# Fitting a minibinder to an aromatic patch on a minor tail protein

This site on a minor tail protein asks a binder to cover a spread of aromatic rings and prolines while also getting along with arginines on one side and aspartates on the other. Rings offer nonpolar surface to bury, but burying a polar group without a partner costs energy. All structures and outcomes here are computed, and none has been checked by experiment.

Target sequence: MTFTHYSEPAPVVSDGNRKVVASLGEVAGLELAYLAVESPEGAGQIVLTIPELRSVSTALQELDPEWKPSTGGYHLYRVAVSSYPEGALIFYADDDGEEFGYPNPDWEPEGWDPDPGYIEQYGGRRFYWPSTRREYKSLSSAKSRAKLIESYGATAVVERSSRITWPGDGQ

Starting minibinder: QYLPIPDFPSLEDVKEFAEKLEEIEDEEEFERRFKYYMKERPNLTREQFDLMMKFLEEMKRKFREKRNQ

A model of the two together, with the target as the first chain:
């Protein structure tokens, strides 16, 4: 099985004779972290699960007597829908005859049967796609939202913001 | 278990956004913004959807008239 990088491996260390790169990717749909090292003493690479990555990161931080939590800033996560299921779009042709699909306001998943709490909250039985405008502090919360969206037949991806900092961070 | 609150506008919000799109003079930019708006709002009501699609037709007519002058 071959590791597929989601993006080009990013340099973590690049210093004369030493290089460390990292990326996220997958093997057969399983999300994994890739880490590769090159130095005068040799080269190596390893693929880690996300829990293993966290364990390694924690262990390394504990070895650093000068380590501080965060260099300032944080990330936010959000969900984006990449495709809607069959029948959930209404297609219209533009002047060039090219079709574009718009979300169908009357669509619902097969077997849609919301519980009483849903009906009370939304005032009826109408299906609503879960919101993608919410920003999450944790990757796992965004993934749970993505799984919920996918349970209705869409495909979804989790996006991570660049690092967010405020004035005064990094003093 | 409740679904997160859906992200949908009021009818007035839809009308206000259409008014802002009407200010766009470039047809390609208008179509790009219109498509993005509709894609990001899967929960429009039938009334809101029909309003936006009628608005699209009107704007396309206006752009065609300008091209034919």
């Amino acid at each position: 099985m071959t590791f597929t990088h989601y993006s080009e491996p990013a340099p973590v260390v690049s210093d004369g004779n030493r290089k460390v790169v990292a990326s996220l990717g997958e093997v057969a749909g399983l999300e994994l972290a890739y880490l590769a090292v090159e130095s005068p003493e040799g080269a190596g690479q390893i693929v880690l699960t996300i829990p293993e990555l966290r364990s390694v990161s924690t262990a390394l931080q504990e070895l650093d007597p000068e380590w501080k939590p965060s260099t300032g800033g944080y990330h936010l996560y959000r969900v984006a829908v990449s495709s809607y299921p069959e029948g959930a779009l209404i297609f219209y042709a533009d002047d060039d005859g090219e079709e574009f699909g718009y979300p169908n306001p009357d669509w619902e998943p097969e077997g849609w049967d919301p519980d009483p709490g849903y009906i009370e909250q939304y005032g009826g039985r109408r299906f609503y796609w879960p919101s993608t405008r919410r920003e999450y502090k944790s990757l796992s919360s965004a993934k749970s939202r993505a799984k919920l969206i996918e349970s209705y037949g869409a495909t979804a991806v989790v996006e991570r913001s660049s690092r967010i900092t405020w004035p005064g961070d990094g003093q | 278990q409740y679904l997160p609150i859906p992200d949908f506008p009021s009818l007035e919000d839809v009308k206000e956004f259409a008014e802002k799109l009407e200010e766009i003079e470039d047809e390609e930019e208008f179509e790009r913004r219109f498509k993005y708006y509709m894609k990001e709002r899967p929960n429009l009501t039938r009334e809101q959807f029909d309003l936006m699609m009628k608005f699209l037709e009107e704007m396309k007519r206006k752009f065609r008239e300008k091209r034919n002058q």

The binder approaches with an N-terminal loop, helices 2 and 3, and the turn between them. Its residues run to 69, and every residue mentioned with a higher number belongs to the target. A script picks the mutations, and each mutant is built on and compared with the running best, initially the starting design.

## The N-terminal loop and the central turn

The first mutant is P4->W/Y36->K. P4 makes a backbone hydrogen bond to target Y122, while Y36, in helix 2, has no steady target contact. The mutant is a better predicted binder and becomes the running best. W4 keeps the hydrogen bond and K36 stays out of the interface, so the contacts explain neither the gain nor which mutation supplies it.

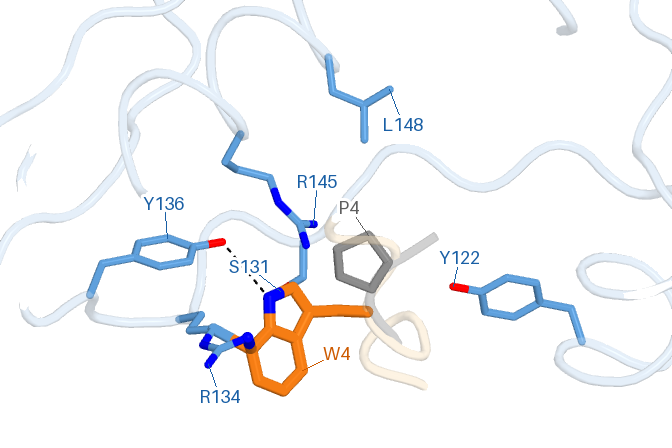
P4->W near target Y122, S131 and R134, with the old side chain gray, the new one orange and target residues blue. Only one of the repeated predictions is pictured each time, with dashes for its possible hydrogen bonds; only those that persist from model to model count as bonds in the text.

R41->K/P42->E changes the turn, where R41 sits near the like-charged target R133 and P42 rests against Y84, P103 and W129. It underperforms badly in silico, with no reliable placement on the target. Lysine preserves the charge at 41, so the likelier trouble is replacing a rigid, nonpolar proline with a carboxylate among rings.

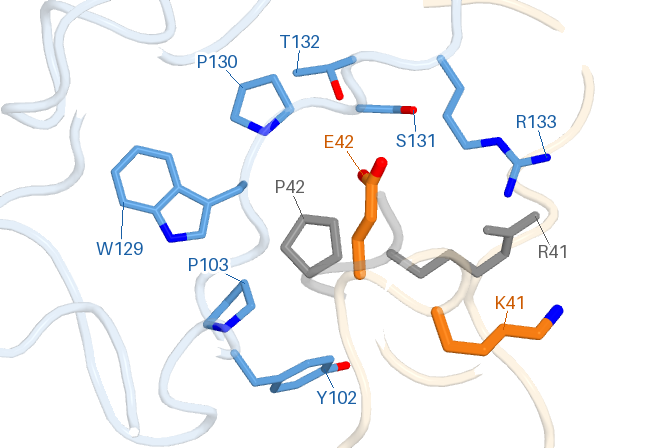
R41->K/P42->E with target P103, W129 and R133.

E23->K reverses a charge in helix 1, at a position with no steady target contact. Predicted binding is about the same, and the running best stays. K23 also makes no lasting contact, which probably explains the indifference, although binder K39 picks up a hydrogen bond to the backbone of target S82.

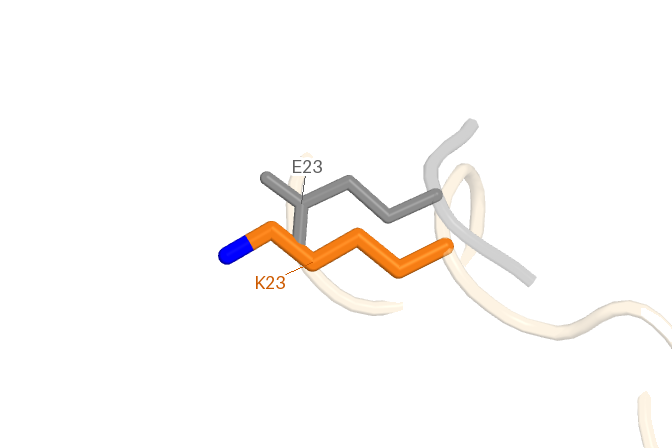
E23->K, with no target residue near enough to draw.

In I5->V/D7->Y, the loop residue I5 only grazes target Y122, and D7 lies against R133 in a salt bridge. The result is a much poorer predicted binder. The pose shifts: V5 loses touch, Y7 settles on Y122, and binder W4 and P6 lose their holds on that tyrosine, with P6 leaving Y128 too. The new ring may be displacing its neighbors from their seats.

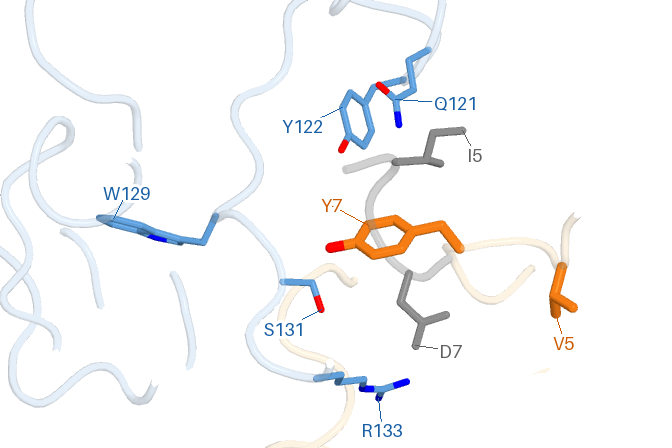
I5->V/D7->Y with target Y122, S131 and R133.

Next comes K35->Y/N43->I. K35, in helix 2, lies on target F100 and pairs with D94. N43, in the turn, nestles against Y128 and W129, hydrogen bonds to the W129 backbone, and uses its own backbone to reach R126. This mutant underperforms heavily in silico and finds no convincing pose. Isoleucine cannot replace the amide's hydrogen bonding and tyrosine cannot form a salt bridge, so either loss could contribute.

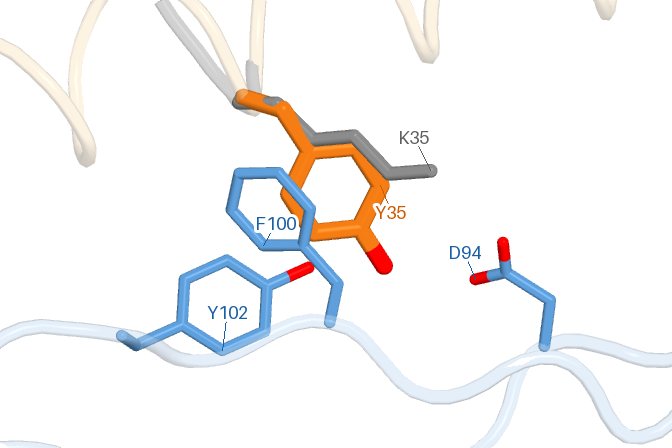
K35->Y laid onto the earlier design's pose, with target D94, F100 and Y102.

## The aromatic face and its charged rim

I5->E/R46->K alters the light contact between I5 and target Y122, along with R46, which lies on P105 and pairs with D106 from helix 3. In silico it is roughly level with the running best and is not kept. E5 forms a salt bridge with R134 and W4 trades Y122 for hydrogen bonds to Y128 and S131, but K46 only brushes its partners and D7 loses its bridge to R133. Gains and losses may simply cancel.

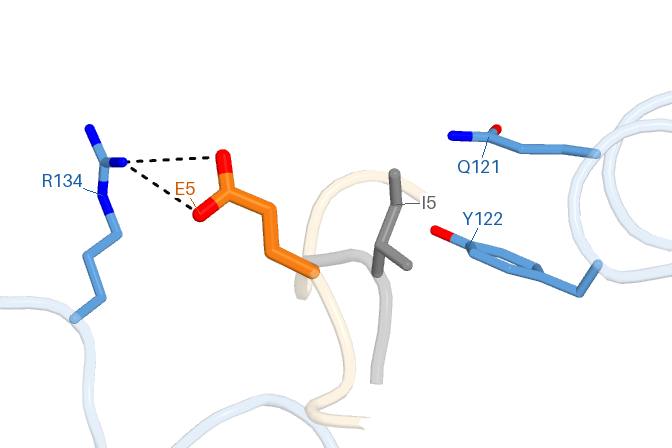
I5->E with target Q121, Y122 and R134.

P42->M/F49->H involves two nonpolar contacts: P42 against target Y84, P103 and W129, and F49, in helix 3, against I90, Y102 and P105. It is a far poorer predicted binder, without a dependable pose. Methionine is greasy but lacks proline's backbone constraint, and histidine is smaller and more polar than phenylalanine. Both are plausible causes.

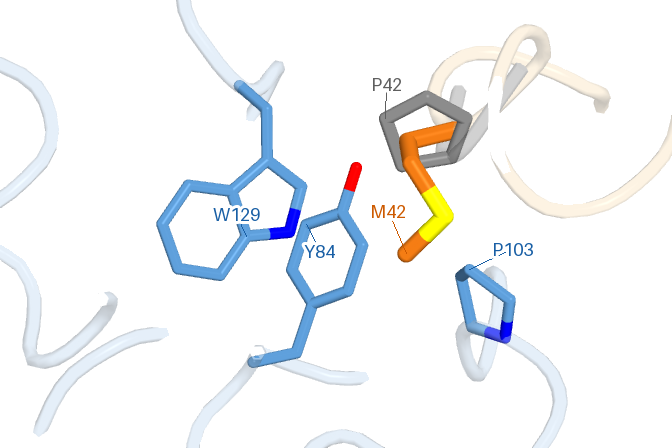
P42->M laid onto the earlier design's pose, with target Y84, P103 and W129.

With P6->A/F34->Y, the original proline sits on target Y122 and Y128, and the helix 2 phenylalanine on Y102. The pair underperforms by a wide margin in silico. A6 keeps Y122, adding a backbone hydrogen bond, but leaves Y128. Y34 moves over to F100, while binder M53 loses Y102 and P42 loses Y84. The added hydroxyl may unsettle the packing around Y102.

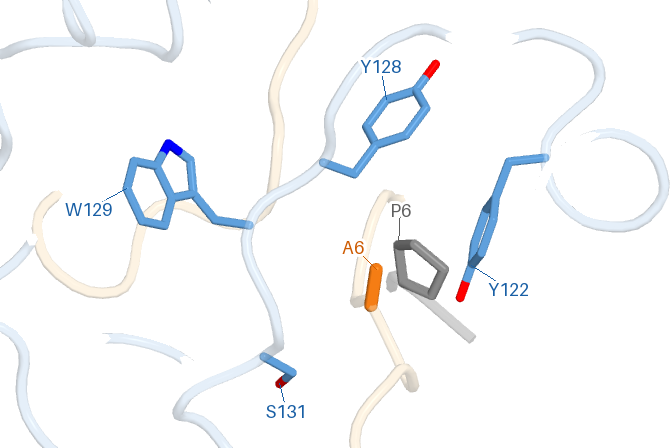
P6->A with target Y122, Y128 and S131.

M53->S/R67->Q falls in helix 3, where M53 covers target Y92 and Y102 and R67 forms a salt bridge with D95. The mutant is a much poorer predicted binder, and no trustworthy complex emerges. Serine is probably too short and polar to cover those rings, although the lost charge at 67 cannot be cleared of blame.

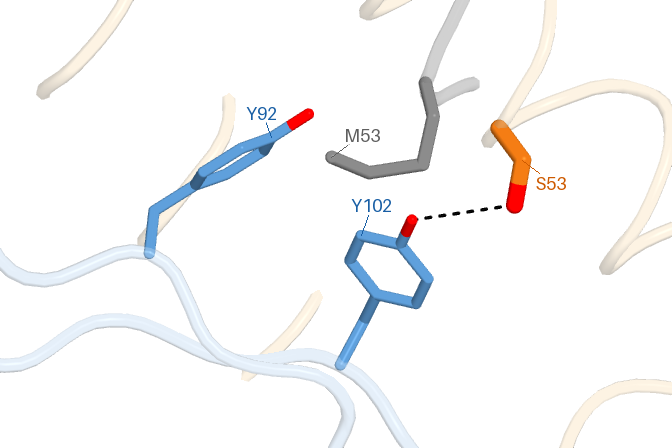
M53->S with target Y92 and Y102.

Back in the N-terminal loop, Y2->R/F8->T replaces a tyrosine that skims target R134 and L148 and a phenylalanine resting on Y128. Predicted binding hardly moves, and the running best stands. Neither new residue holds a steady contact and W4 loses its bond to Y122, but I5 takes over Y128 and P6 reaches S131. The loop seems able to compensate by rearranging.

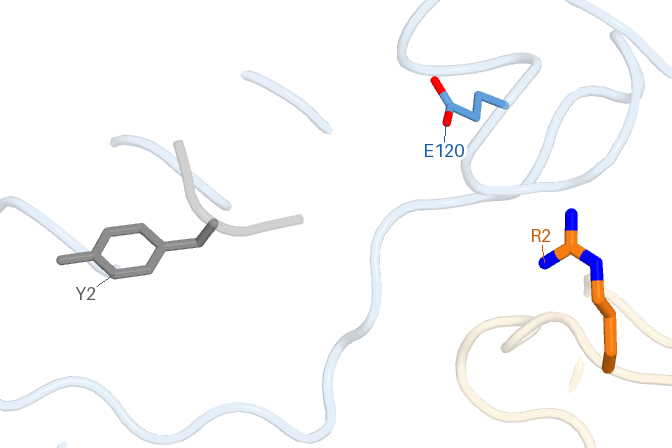
Y2->R near target E120, with the old binder laid onto the new pose.

R41->Y/R67->E removes two arginines, one near target R133 and the other paired with D95. In silico, it underperforms sharply. Y41 lies against R133, a reasonable pairing of ring and cation, while E67 has no steady contact. A carboxylate facing the acidic edge may be unwelcome, but the effect of Y41 cannot be separated out.

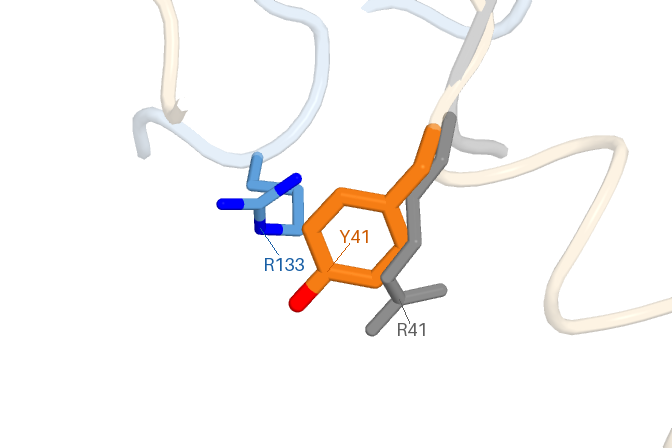
R41->Y with target R133.

## Around the turn, and the N-terminus

K39->V is a single mutation at the end of helix 2, where K39 makes a backbone hydrogen bond to target Y84. It outperforms the running best in silico and takes its place. V39 retains the bond and adds packing against F100, even as D7 loses its salt bridge to R133. A compact nonpolar side chain probably suits that ring better than a long, charged one.

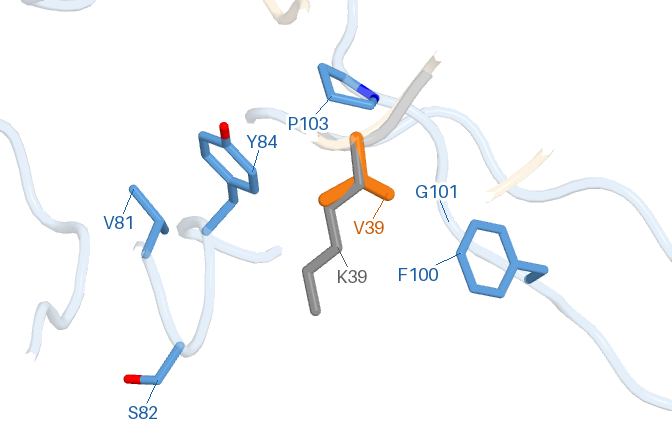
K39->V with target Y84, F100 and P103.

In R46->K/F49->Y, R46 starts out on target P105 and paired with D106, and F49 sits among I90, Y92, Y102 and P105. This is a far poorer predicted binder that cannot be placed with confidence. R46->K is tolerated in the earlier pairing with I5->E, so suspicion falls on Y49, whose hydroxyl may find neither room nor a partner.

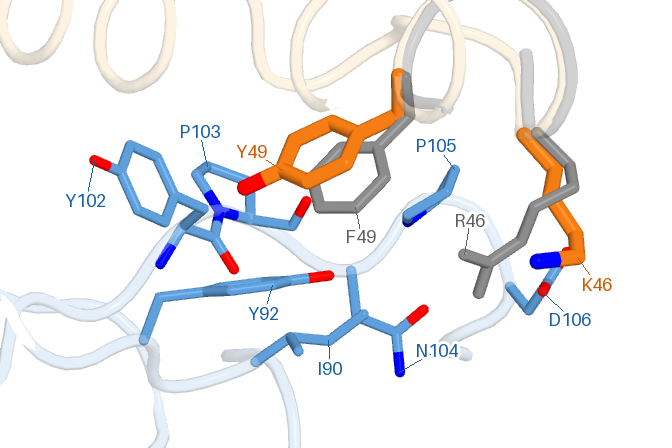
R46->K/F49->Y laid onto the earlier design's pose, with target I90, Y92, Y102, P105 and D106.

E40->T changes a helix 2 residue that just brushes target T132. It is neither a better nor a poorer predicted binder and is set aside. T40 grazes T132 and R133, and binder K35 slips off Y102. The position looks too peripheral to matter much.

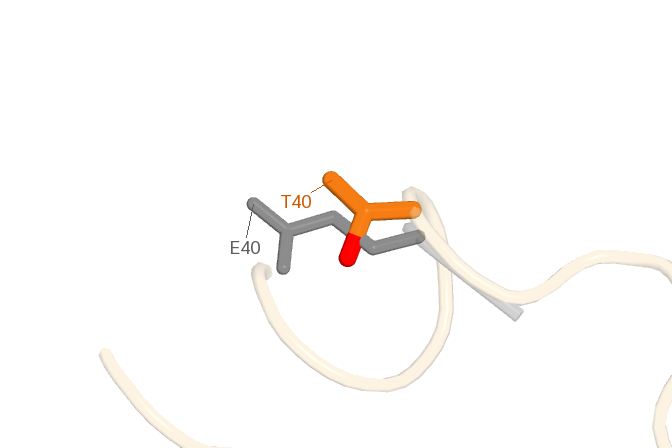
E40->T, with no target residue close enough to show.

Y2->V shortens a side chain that now lightly touches target D115, Y118 and Q121. The in silico result is essentially a tie, leaving the running best in place. V2 makes no steady contact, and as with arginine here, giving up the tyrosine appears to cost little.

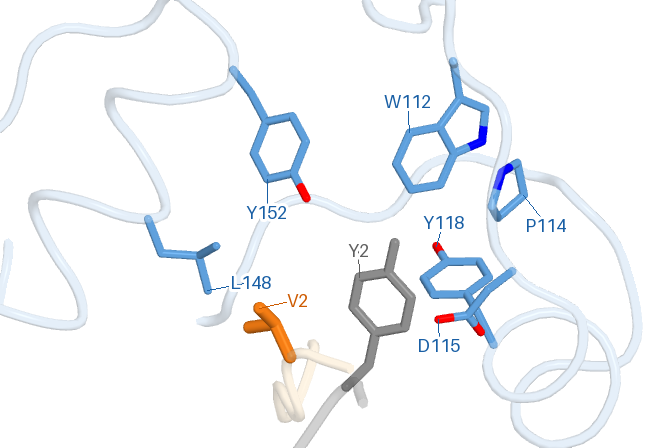
Y2->V with target D115, Y118 and L148.

P6->A/R41->E revisits the proline on target Y122 and Y128 and the arginine beside R133. The mutant performs about equally in silico and is not carried forward. A6 keeps both rings and hydrogen bonds to Y122, E41 pairs with R133, and W4 gains W112, Y122 and F127. Meanwhile K35 leaves Y102 and R67 loses D95, perhaps offsetting those gains. Since A6 is tolerated here, F34->Y becomes the likelier cause of the earlier drop.

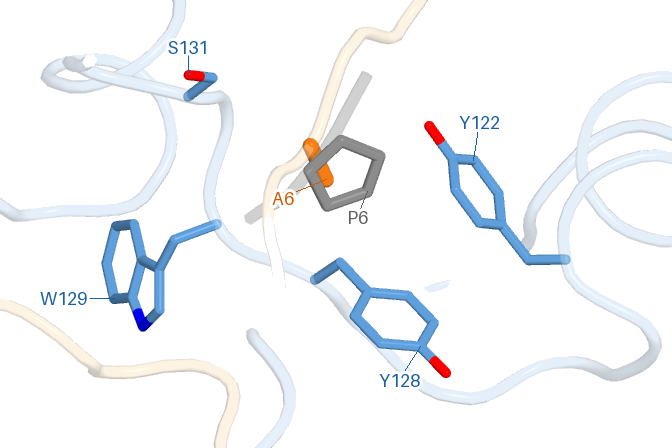
P6->A with target Y122, Y128 and W129.

## Helix 3 and the acidic edge

L56->F/K60->Y puts rings at two helix 3 positions, where L56 grazes target Y102 and K60 skims A93, D94 and D95. It underperforms severely in silico. F56 only brushes D94 and Y60 lies against it. Elsewhere, binder F34 moves from Y102 to F100, K35 leaves Y102, and V39 loses its bond to Y84. New backbone bonds from R41 and N43 to Y102 do not appear to compensate, and the added bulk may be pushing helix 2 out of position.

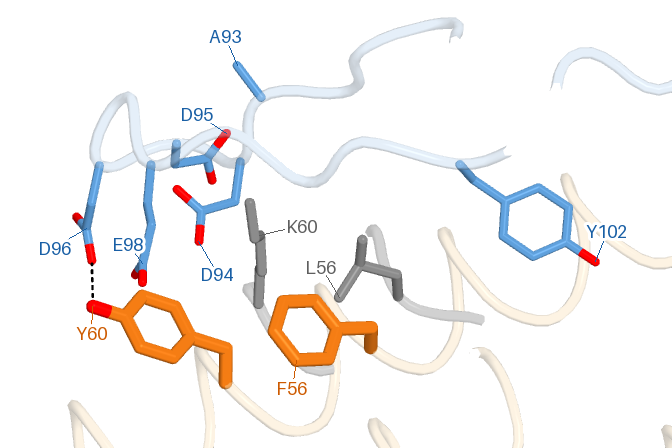
L56->F/K60->Y with target D94, D95 and Y102.

F8->I/K60->E combines the loop residue on target Y128 with the lysine skimming A93, D94 and D95. The mutant is a better predicted binder and becomes the running best. I8 still covers Y128, E60 only grazes D94, and binder L3 gains a contact with Q121. An acid beside aspartates is a surprising way to improve, and the contacts do not show which mutation helps.

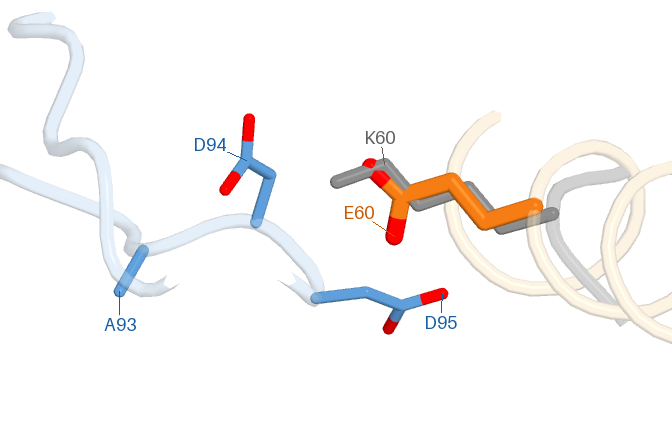
K60->E with target A93, D94 and D95.

## What this target wants

That last mutant is the overall best, carrying P4->W/F8->I/Y36->K/K39->V/K60->E. It is a far better predicted binder than the starting design, with a confidently modelled interface.

Final sequence: QYLWIPDIPSLEDVKEFAEKLEEIEDEEEFERRFKKYMVERPNLTREQFDLMMKFLEEMERKFREKRNQ

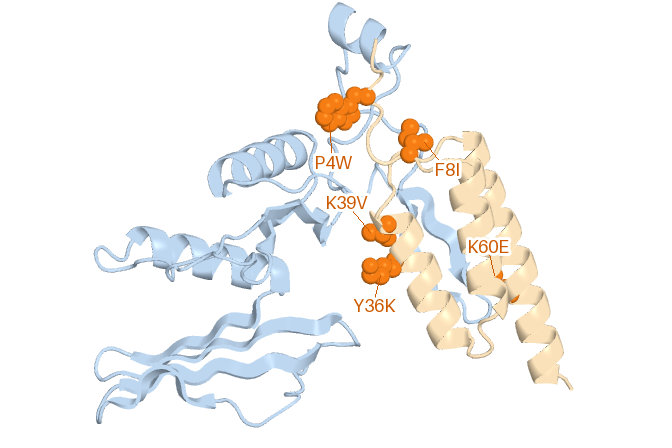
The final complex, with the target pale blue, the binder pale orange and side chains that differ from the start as orange spheres.

The predictions favor a snug nonpolar face over the target's rings. Binder F34, M38, F49 and M53 gather around Y102, with F49 also covering I90 and P105, and M53 reaching Y92. Valine at 39, against F100, is the only improvement traced to a single mutation. In the turn, they favor keeping P42 against Y84, P103 and W129, the N43 amide bonded to the W129 backbone, and the backbones of 43 and 44 bonded to R126.

The N-terminal loop covers Y122 and Y128 with more latitude, tolerating changes at 2, 5, 6 and 8. At the rim, the best design pairs D7 with target R133, R46 with D106, and R64 and R67 with D95. Individual salt bridges can disappear without a net predicted loss, though, and adding one is no guarantee of a gain.

The predictions argue against more polar rings at 34 and 49, serine at 53, replacing P42 or N43, and extra aromatic bulk at 7, 56 and 60. Mutants that remove the positive charge at 67, or put tyrosine at 35 or 41, also fare poorly. All of these warnings come from paired mutations, so the blame on any one position remains an inference.